The starting design is an antibody Fv directed at a putative thioesterase domain-containing protein from Piscirickettsiaceae.

Starting design: VH: EVQLVQSGAEVKKPGSSVKVSCKASGGWFTYYIMSWVRQAPGQGLEWMGGILPILDIANYAQKFQGRVTITADESTSTAYMELSSLRSEDTAVYYCARHRPFDPNLDSWGQGTLVTVSS VL: NFMLTQPHSVSESPGKTVTISCTRSSGSIGSYNVYWYQQRPGSAPTTVIYRNTQRPSGVPDRFSGSIDSSSNSASLTISGLKTEDEADYYCQSYDSSLKNIVFGGGTKLTVL

Target: MTDSTHTPKALKSLETLLHQDIPLTQSMGLQVMEATADSLRLRAPLQNNINHKSTAFGGSLYATAVLTGWGLIHLALTEHDLHGHIVIQESHTRFLKPVKADIETRCRFESEPQLATFLKTYHRKGRARIQLTTEIYNEAQELATVFEGQYVVHR

Predicted starting complex, target first:
């Protein structure tokens, strides 16, 4: 059986990096839950990210989602001994249904060729782009938020 | 599930070369390192080297530097190990095994390829 | 550049416990993860312990791994020995700065 999950140490390192470099994530209670070679899951507790209607604050949904794609790229770069600055260039978010529980996101690379092209381009040219989709499901397991982001990595 | 299928057994004369193939199925070929490990009869496991296909970077154990060449063909998801200037002590079973770059659990192995070097 | 030293052979009766040591010659055993492989005759090795102490799915909980910083060693412990545990066992570690993989010399486990 192939175990493609990242180590608990790698997950904790990412979580620490986010909290140190993006202090808002501490206030959000952002947690790194699980990562594989092609996916990342984050969580933010509802209680830290609640609005006046007792549902997840839209800003927190966005922040958690954008950071899920960021984190996935970071892990892929680190796995291949590559280093760079990851920024969001463009994004589009659709809020389809309210979220009444902890915010849980999932982001996945679309395919091996997408990831391979991105890493090869960055390795050769020092700059590359990749589009990622992050999804949030509500407590009833219905698709509640869709985040689409174009990320850039540069030196 | 990843499966690694190696080429068949070979009988070689001293001084010649052998090239063993390892075809991966199950995807993500370019993301993982493919390492080569050999085992002489009655002996232990010996790491020879490995390749990271996505960056086309190969690393070799010092013992084999200059005699081994490890390559990958992304279009066929196949890694190759070529060992030159063969000697009788190169008689061994040669394995390919897949692992992550910084977490080298060799969790998927090929079936092994027996290379016999005899005069 | 380091070596991993294992006993050449160990033996024990069914139902008993055996421990196989793996001593690192230079650098700290705790700096890099240790992996353990079981190999039966005619077969490729299979992982029984990864990341020092973790068991892959399907490996019985009677297999355990540990690290001892004071002796600079790792250990594989097999409790409740069964005849099917008779095999060769290899430890493995690495040095990420040199990107080298190193195996121990192997231990033949005989179950009487």
């Amino acid at each position: 059986m192939t175990d493609s999950t990242h180590t608990p140490k790698a997950l904790k390192s990412l979580e620490t990096l986010l909290h140190q470099d993006i202090p808002l994530t501490q206030s959000m209670g952002l947690q790194v839950m699980e990562a594989t070679a092609d996916s990342l899951r984050l969580r933010a507790p509802l209680q830290n990210n609640i609005n006046h209607k007792s549902t997840a604050f839209g800003g927190s949904l966005y922040a958690t989602a954008v950071l899920t794609g960021w984190g996935l790229i970071h892990l892929a770069l680190t796995e291949h001994d590559l280093h760079g600055h990851i920024v969001i260039q463009e994004s589009h978010t659709r809020f389809l249904k309210p979220v009444k529980a902890d915010i849980e996101t999932r982001c996945r690379f679309e395919s091996e060729p997408q990831l391979a092209t991105f890493l090869k381009t960055y390795h050769r040219k020092g700059r590359a782009r990749i589009q990622l989709t992050t999804e949030i499901y509500n407590e009833a397991q219905e698709l509640a938020t869709v985040f689409e982001g174009q990320y850039v990595v540069h030196r | 599930e990843v499966q690694l299928v190696q080429s068949g057994a070979e009988v070689k004369k001293p001084g010649s070369s052998v090239k063993v193939s390892c075809k991966a199925s199950g995807g993500w070929f370019t993301y993982y390192i493919m390492s080569w490990v050999r085992q002489a009869p009655g002996q232990g496991l010996e790491w020879m080297g490995g390749i990271l296909p996505i960056l086309d970077i190969a690393n070799y154990a010092q013992k084999f530097q200059g005699r081994v060449t490890i390559t990958a063909d992304e279009s066929t998801s196949t890694a190759y190990m070529e060992l030159s200037s063969l000697r009788s002590e190169d008689t061994a079973v040669y394995y390919c095994a897949r692992h992550r770059p910084f977490d080298p659990n060799l969790d998927s192995w090929g079936q092994g390829t027996l290379v016999t070097v005899s005069s | 550049n380091f070596m991993l030293t294992q006993p050449h052979s160990v033996s024990e009766s069914p139902g008993k416990t055996v421990t196989i040591s793996c001593t690192r010659s230079s650098g700290s055993i705790g700096s890099y993860n240790v992996y353990w492989y079981q190999q039966r005759p005619g077969s490729a090795p299979t992982t029984v312990i990864y990341r020092n102490t973790q068991r892959p799915s399907g490996v019985p909980d009677r297999f355990s791994g540990s690290i001892d910083s004071s002796s600079n060693s790792a250990s594989l412990t097999i409790s409740g020995l069964k005849t099917e545990d008779e095999a060769d066992y290899y430890c493995q570690s690495y040095d990420s700065s040199l990107k080298n993989i190193v195996f121990g010399g192997g231990t033949k486990l005989t179950v009487l």

Binder residues are marked VH or VL and numbered sequentially along each chain; unmarked residues belong to the target. CDR-H1 and CDR-H2 lie against the target helix spanning Glu112 to His123 and also reach His80. CDR-H3 meets Glu79 and, together with VL, the target's N-terminal loop. All structures and effects described here come from computational prediction, with nothing measured.

## VH Y31V

Q: VH Tyr31 in CDR-H1 rests against Ala37, Glu79, His80 and Leu115, and its backbone hydrogen-bonds to His80. What does Y31V do?

A: Predicted affinity rises, and this variant becomes the running best. Valine keeps the backbone bond and the Leu115 contact while giving up the other packing. Elsewhere, VL Arg51 gains a hydrogen bond to Thr5, and VH Trp28 loses its backbone bond to Glu112. A compact nonpolar group may fit beside Leu115 more comfortably than a ring.

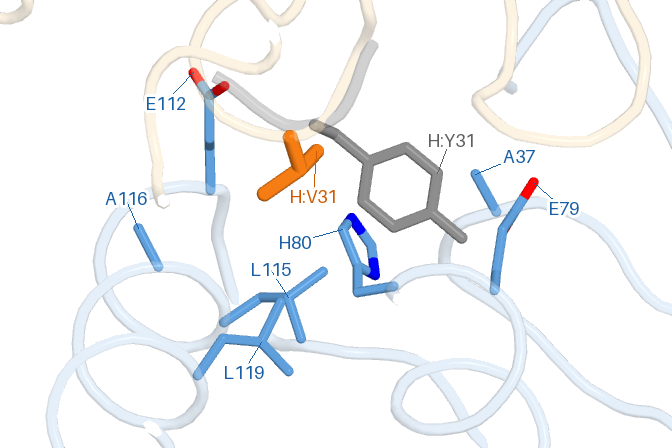
VH Y31V near Glu79, His80 and Leu115, with the old side chain gray, the new one orange and target residues blue. The close-ups each come from a single predicted structure, whose polar contacts are dashed; only those that persist from model to model count as bonds in the text.

## VH F102Q

Q: VH Phe102 in CDR-H3 leans on Glu79. How does F102Q compare?

A: The modelled interaction gets stronger, and the replacement is carried forward. Glutamine still lies against Glu79 and adds a hydrogen bond to its backbone. A polar side chain probably suits this acidic patch better than a hydrophobic ring.

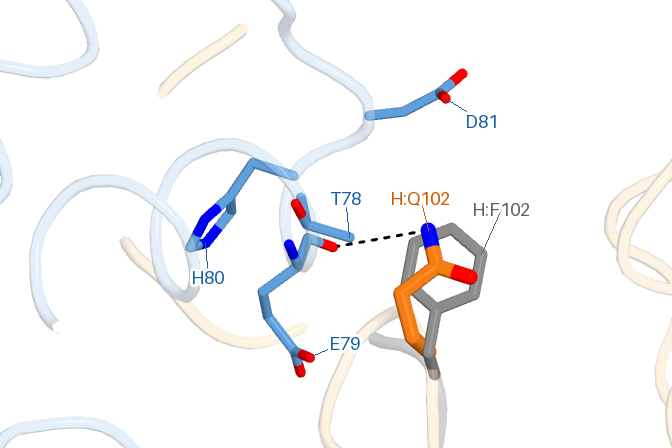
VH F102Q beside Glu79 and Asp81.

## VH P101G

Q: Neighbouring VH Pro101 also contacts Glu79. What follows from P101G?

A: Predicted binding is weaker, so proline stays. Glycine exchanges packing for a backbone hydrogen bond to Glu79, and nearby bonds rearrange, with VH Val31 losing its link to His80. The added flexibility may leave CDR-H3 less well shaped for binding.

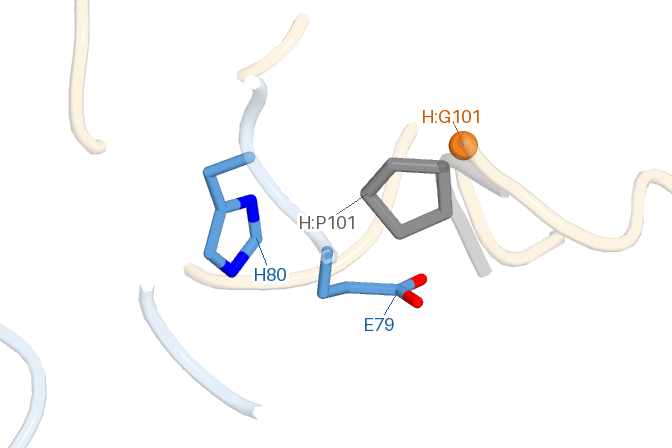
VH P101G with Glu79 and His80.

## VH R100G

Q: VH Arg100 in CDR-H3 forms a salt bridge with Glu79 and hydrogen-bonds to His6 and the backbones of Ser4 and Thr5. How does R100G fare?

A: It is predicted to be deleterious and is dropped. Glycine only grazes Glu79. The likely cost is the loss of a long, positive side chain linking that acid to the N-terminal loop.

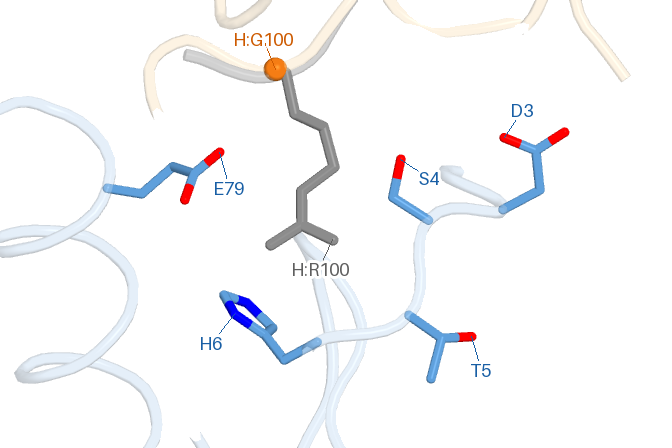
VH R100G among Ser4, Thr5, His6 and Glu79.

## VH W28N

Q: VH Trp28 in CDR-H1 spreads across Asp38, Ser111 and Glu112. What happens with W28N?

A: Predicted affinity falls sharply, and tryptophan is retained. The variant cannot be placed reliably on the target, so its contacts are unknown. Asparagine is presumably too small to replace the broad indole surface.

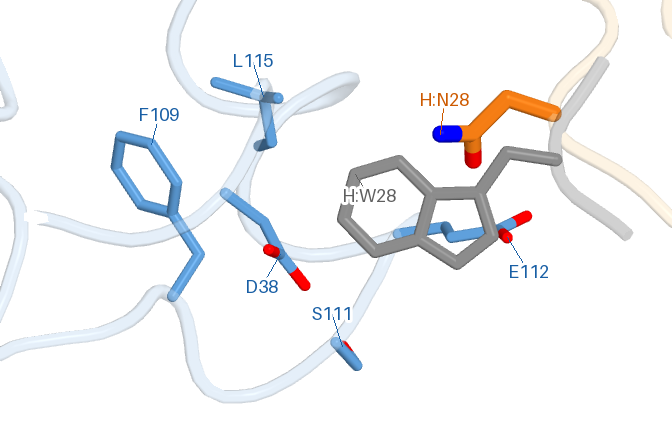
VH W28N near Asp38, Ser111 and Glu112.

## VH T30Y

Q: VH Thr30 in CDR-H1 hydrogen-bonds to Glu112 through both backbone and side chain. What is the effect of T30Y?

A: The variant is predicted to bind more weakly and is set aside. Tyrosine keeps the backbone bond but trades the side-chain bond for packing against Glu112 and Ala116. Its ring may be too bulky so close to the helix.

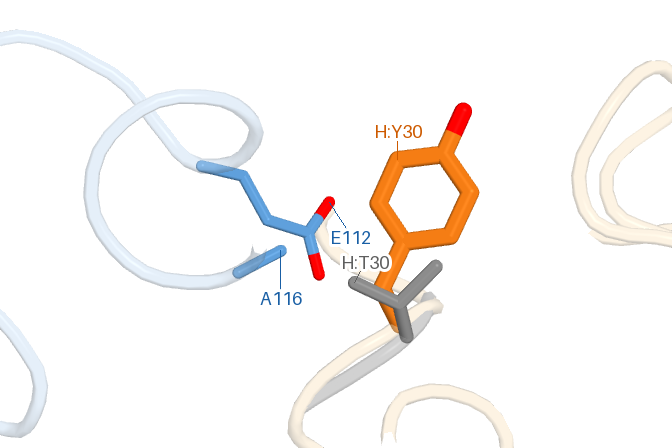
VH T30Y beside Glu112 and Ala116.

## VL P56Y

Q: VL Pro56 in CDR-L2 brushes Met1. What does P56Y change?

A: It is predicted to be neutral, and the running best stands. Tyrosine makes only glancing contact with Asp3, probably too little to matter.

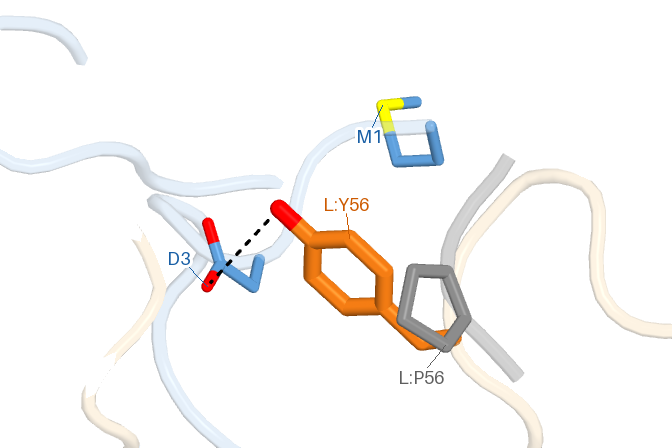
VL P56Y with Met1 and Asp3.

## VL S57T

Q: VL Ser57 in CDR-L2 has no consistent contact with the target. How does S57T compare?

A: Predicted binding is about the same, so serine stays. Threonine adds a methyl group but likewise finds no lasting partner.

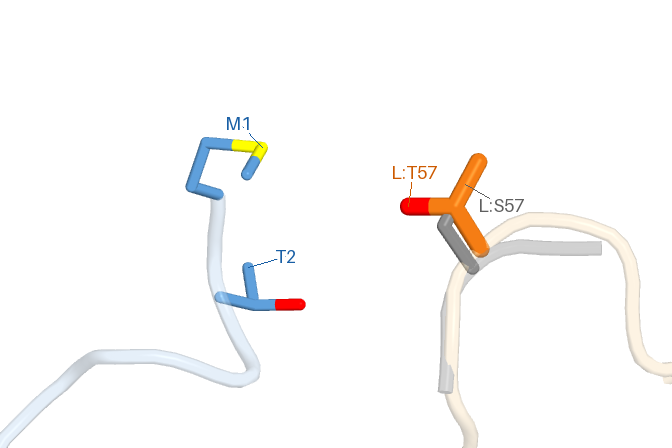
VL S57T near Met1 and Thr2.

## VL S57L

Q: What about S57L, which puts a larger, hydrophobic side chain at this unengaged VL position?

A: Predicted affinity holds level, and leucine is not adopted. It forms no stable contact either, suggesting that no nonpolar patch lies within easy reach.

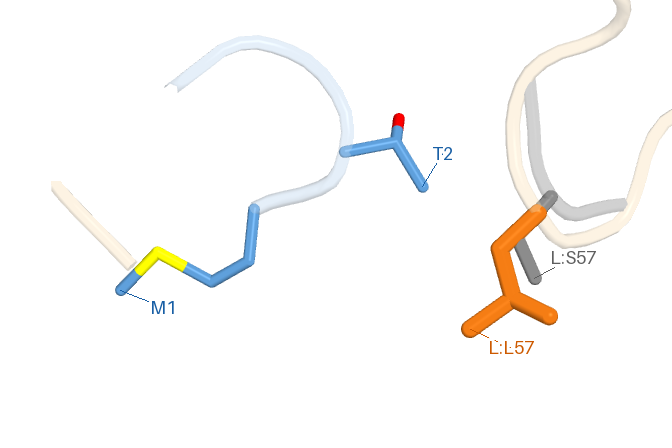
VL S57L near Met1 and Thr2.

## VL S57G

Q: What if S57G removes the free side chain of VL Ser57?

A: The modelled interaction is essentially unchanged, and the running best stands. Glycine just skims Met1, and the side chain here appears to contribute little.

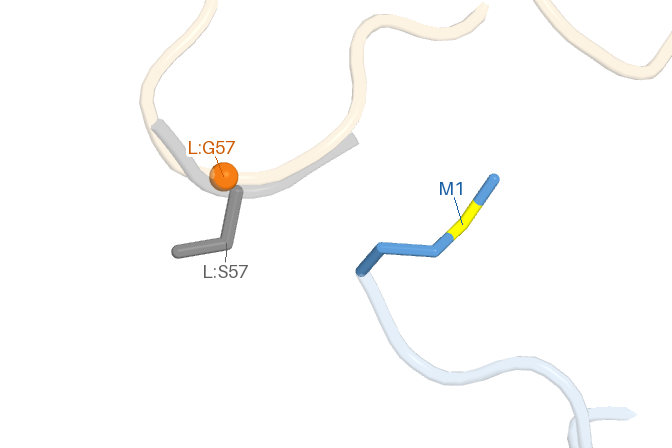
VL S57G with Met1.

## VH I54M

Q: VH Ile54 in CDR-H2 sits against Ala116 and Lys120. How does I54M fare?

A: The modelled interaction gets weaker, so methionine is not kept. It additionally reaches His80 and Leu119, but VH Arg100 loses hydrogen bonds to Thr5 and His6, and VH Thr30 loses its side-chain bond to Glu112. The longer side chain may nudge the binder out of its preferred seating.

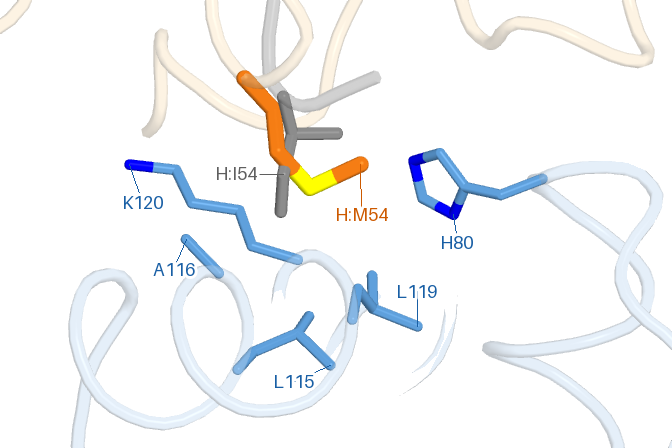
VH I54M among His80, Ala116, Leu119 and Lys120.

## VL N33S

Q: VL Asn33 in CDR-L1 makes no persistent target contact. What does N33S do?

A: The replacement is predicted to be neutral and is not carried forward. Serine also stays unengaged, which probably explains the lack of effect.

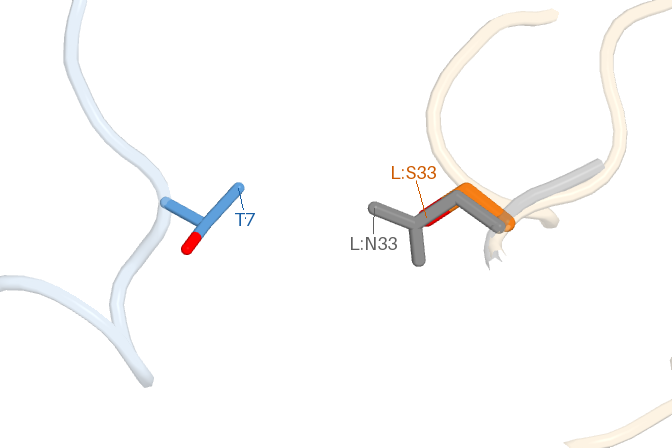
VL N33S with Thr7.

## VH F29K

Q: VH Phe29 in CDR-H1 meets the target through a backbone hydrogen bond to Glu112. What follows from F29K?

A: Predicted binding is much weaker, and phenylalanine stays. Lysine scarcely reaches Glu112, and VH Trp28 loses its packing against Asp38, Ser111 and Glu112. Phenylalanine here commonly points into the antibody's core, so a charged replacement probably unsettles the loop that presents the tryptophan.

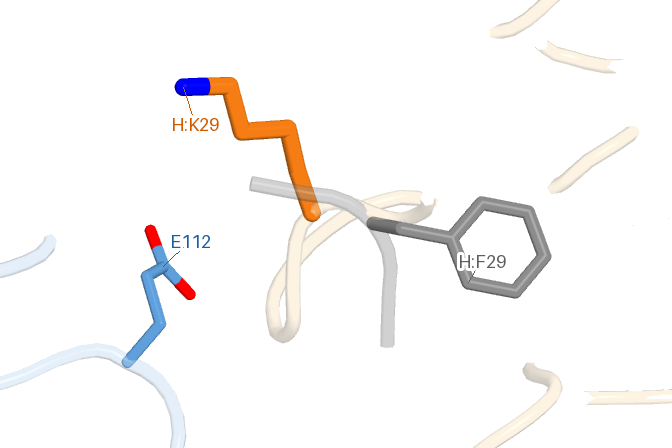
VH F29K beside Glu112.

## VH Q102K

Q: VH Gln102 in CDR-H3 lies against Glu79 and hydrogen-bonds to its backbone. How does Q102K compare?

A: Predicted affinity is about the same, so glutamine remains. Lysine keeps contact with Glu79 and adds a salt bridge to Asp81. An exposed charge pair may gain little once the cost of shedding water is paid.

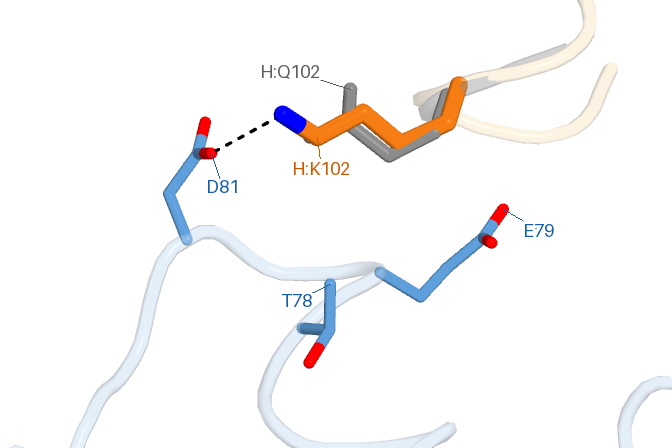
VH Q102K near Thr78, Glu79 and Asp81.

## VH I54V

Q: What happens when I54V shortens VH Ile54, the CDR-H2 residue touching Ala116 and Lys120?

A: The variant is predicted to bind more tightly and becomes the running best. Valine keeps both contacts and adds Leu119. VH Thr30 and VH Val31 settle against Glu112, although VH Thr30 and VH Gln102 lose side-chain hydrogen bonds. Methionine also reaches Leu119, so that contact alone cannot explain the gain. More likely, the smaller residue lets the loops sit closely without disturbing VH Arg100.

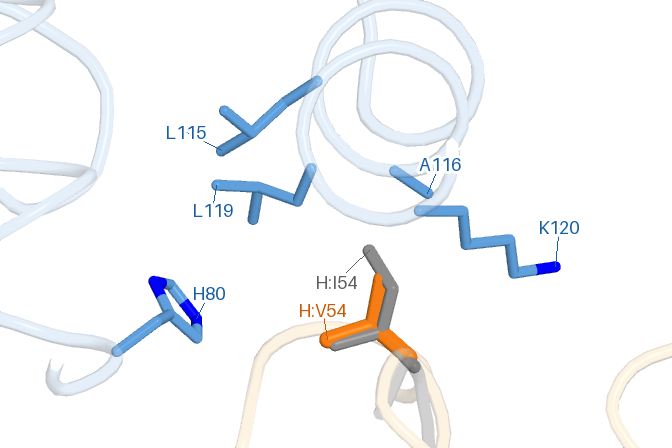
VH I54V against Ala116, Leu119 and Lys120.

## The resulting design

The best design overall carries VH Y31V+I54V+F102Q. It is predicted to bind much more tightly than the start, with a confidently modelled interface.

Final design: VH: EVQLVQSGAEVKKPGSSVKVSCKASGGWFTVYIMSWVRQAPGQGLEWMGGILPVLDIANYAQKFQGRVTITADESTSTAYMELSSLRSEDTAVYYCARHRPQDPNLDSWGQGTLVTVSS VL: NFMLTQPHSVSESPGKTVTISCTRSSGSIGSYNVYWYQQRPGSAPTTVIYRNTQRPSGVPDRFSGSIDSSSNSASLTISGLKTEDEADYYCQSYDSSLKNIVFGGGTKLTVL

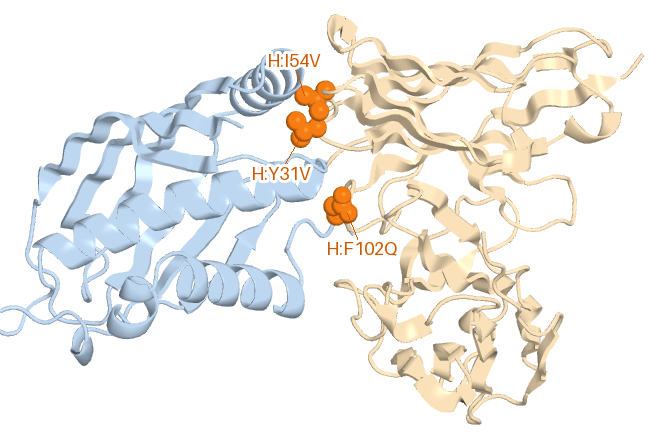
The whole complex, with the target pale blue, the binder pale orange and the side chains of VH Y31V+I54V+F102Q as orange spheres.

Along the target helix, the predictions favor a broad aromatic at VH Trp28, apparently supported by VH Phe29, and compact side chains nearby: threonine at VH 30 and valine at VH 31 and VH 54. The CDR-H1 backbone hydrogen-bonds to Glu112, while VH Leu52 and VH Leu55 cover His80, Leu82 and His123.

Around Glu79, they favor the reach and charge of VH Arg100, the rigid VH Pro101, and polar glutamine or lysine at VH 102. Salt bridges from VH Glu74 to Lys120 and from VL Lys99 to Asp81 are also modelled, though no variant tests them. The replacements tried at VL 33, VL 56 and VL 57 make little difference.

The predictions argue against larger side chains at VH 30 or VH 54, glycine at VH 100 or VH 101 and, above all, a small polar residue at VH 28 or a charged one at VH 29.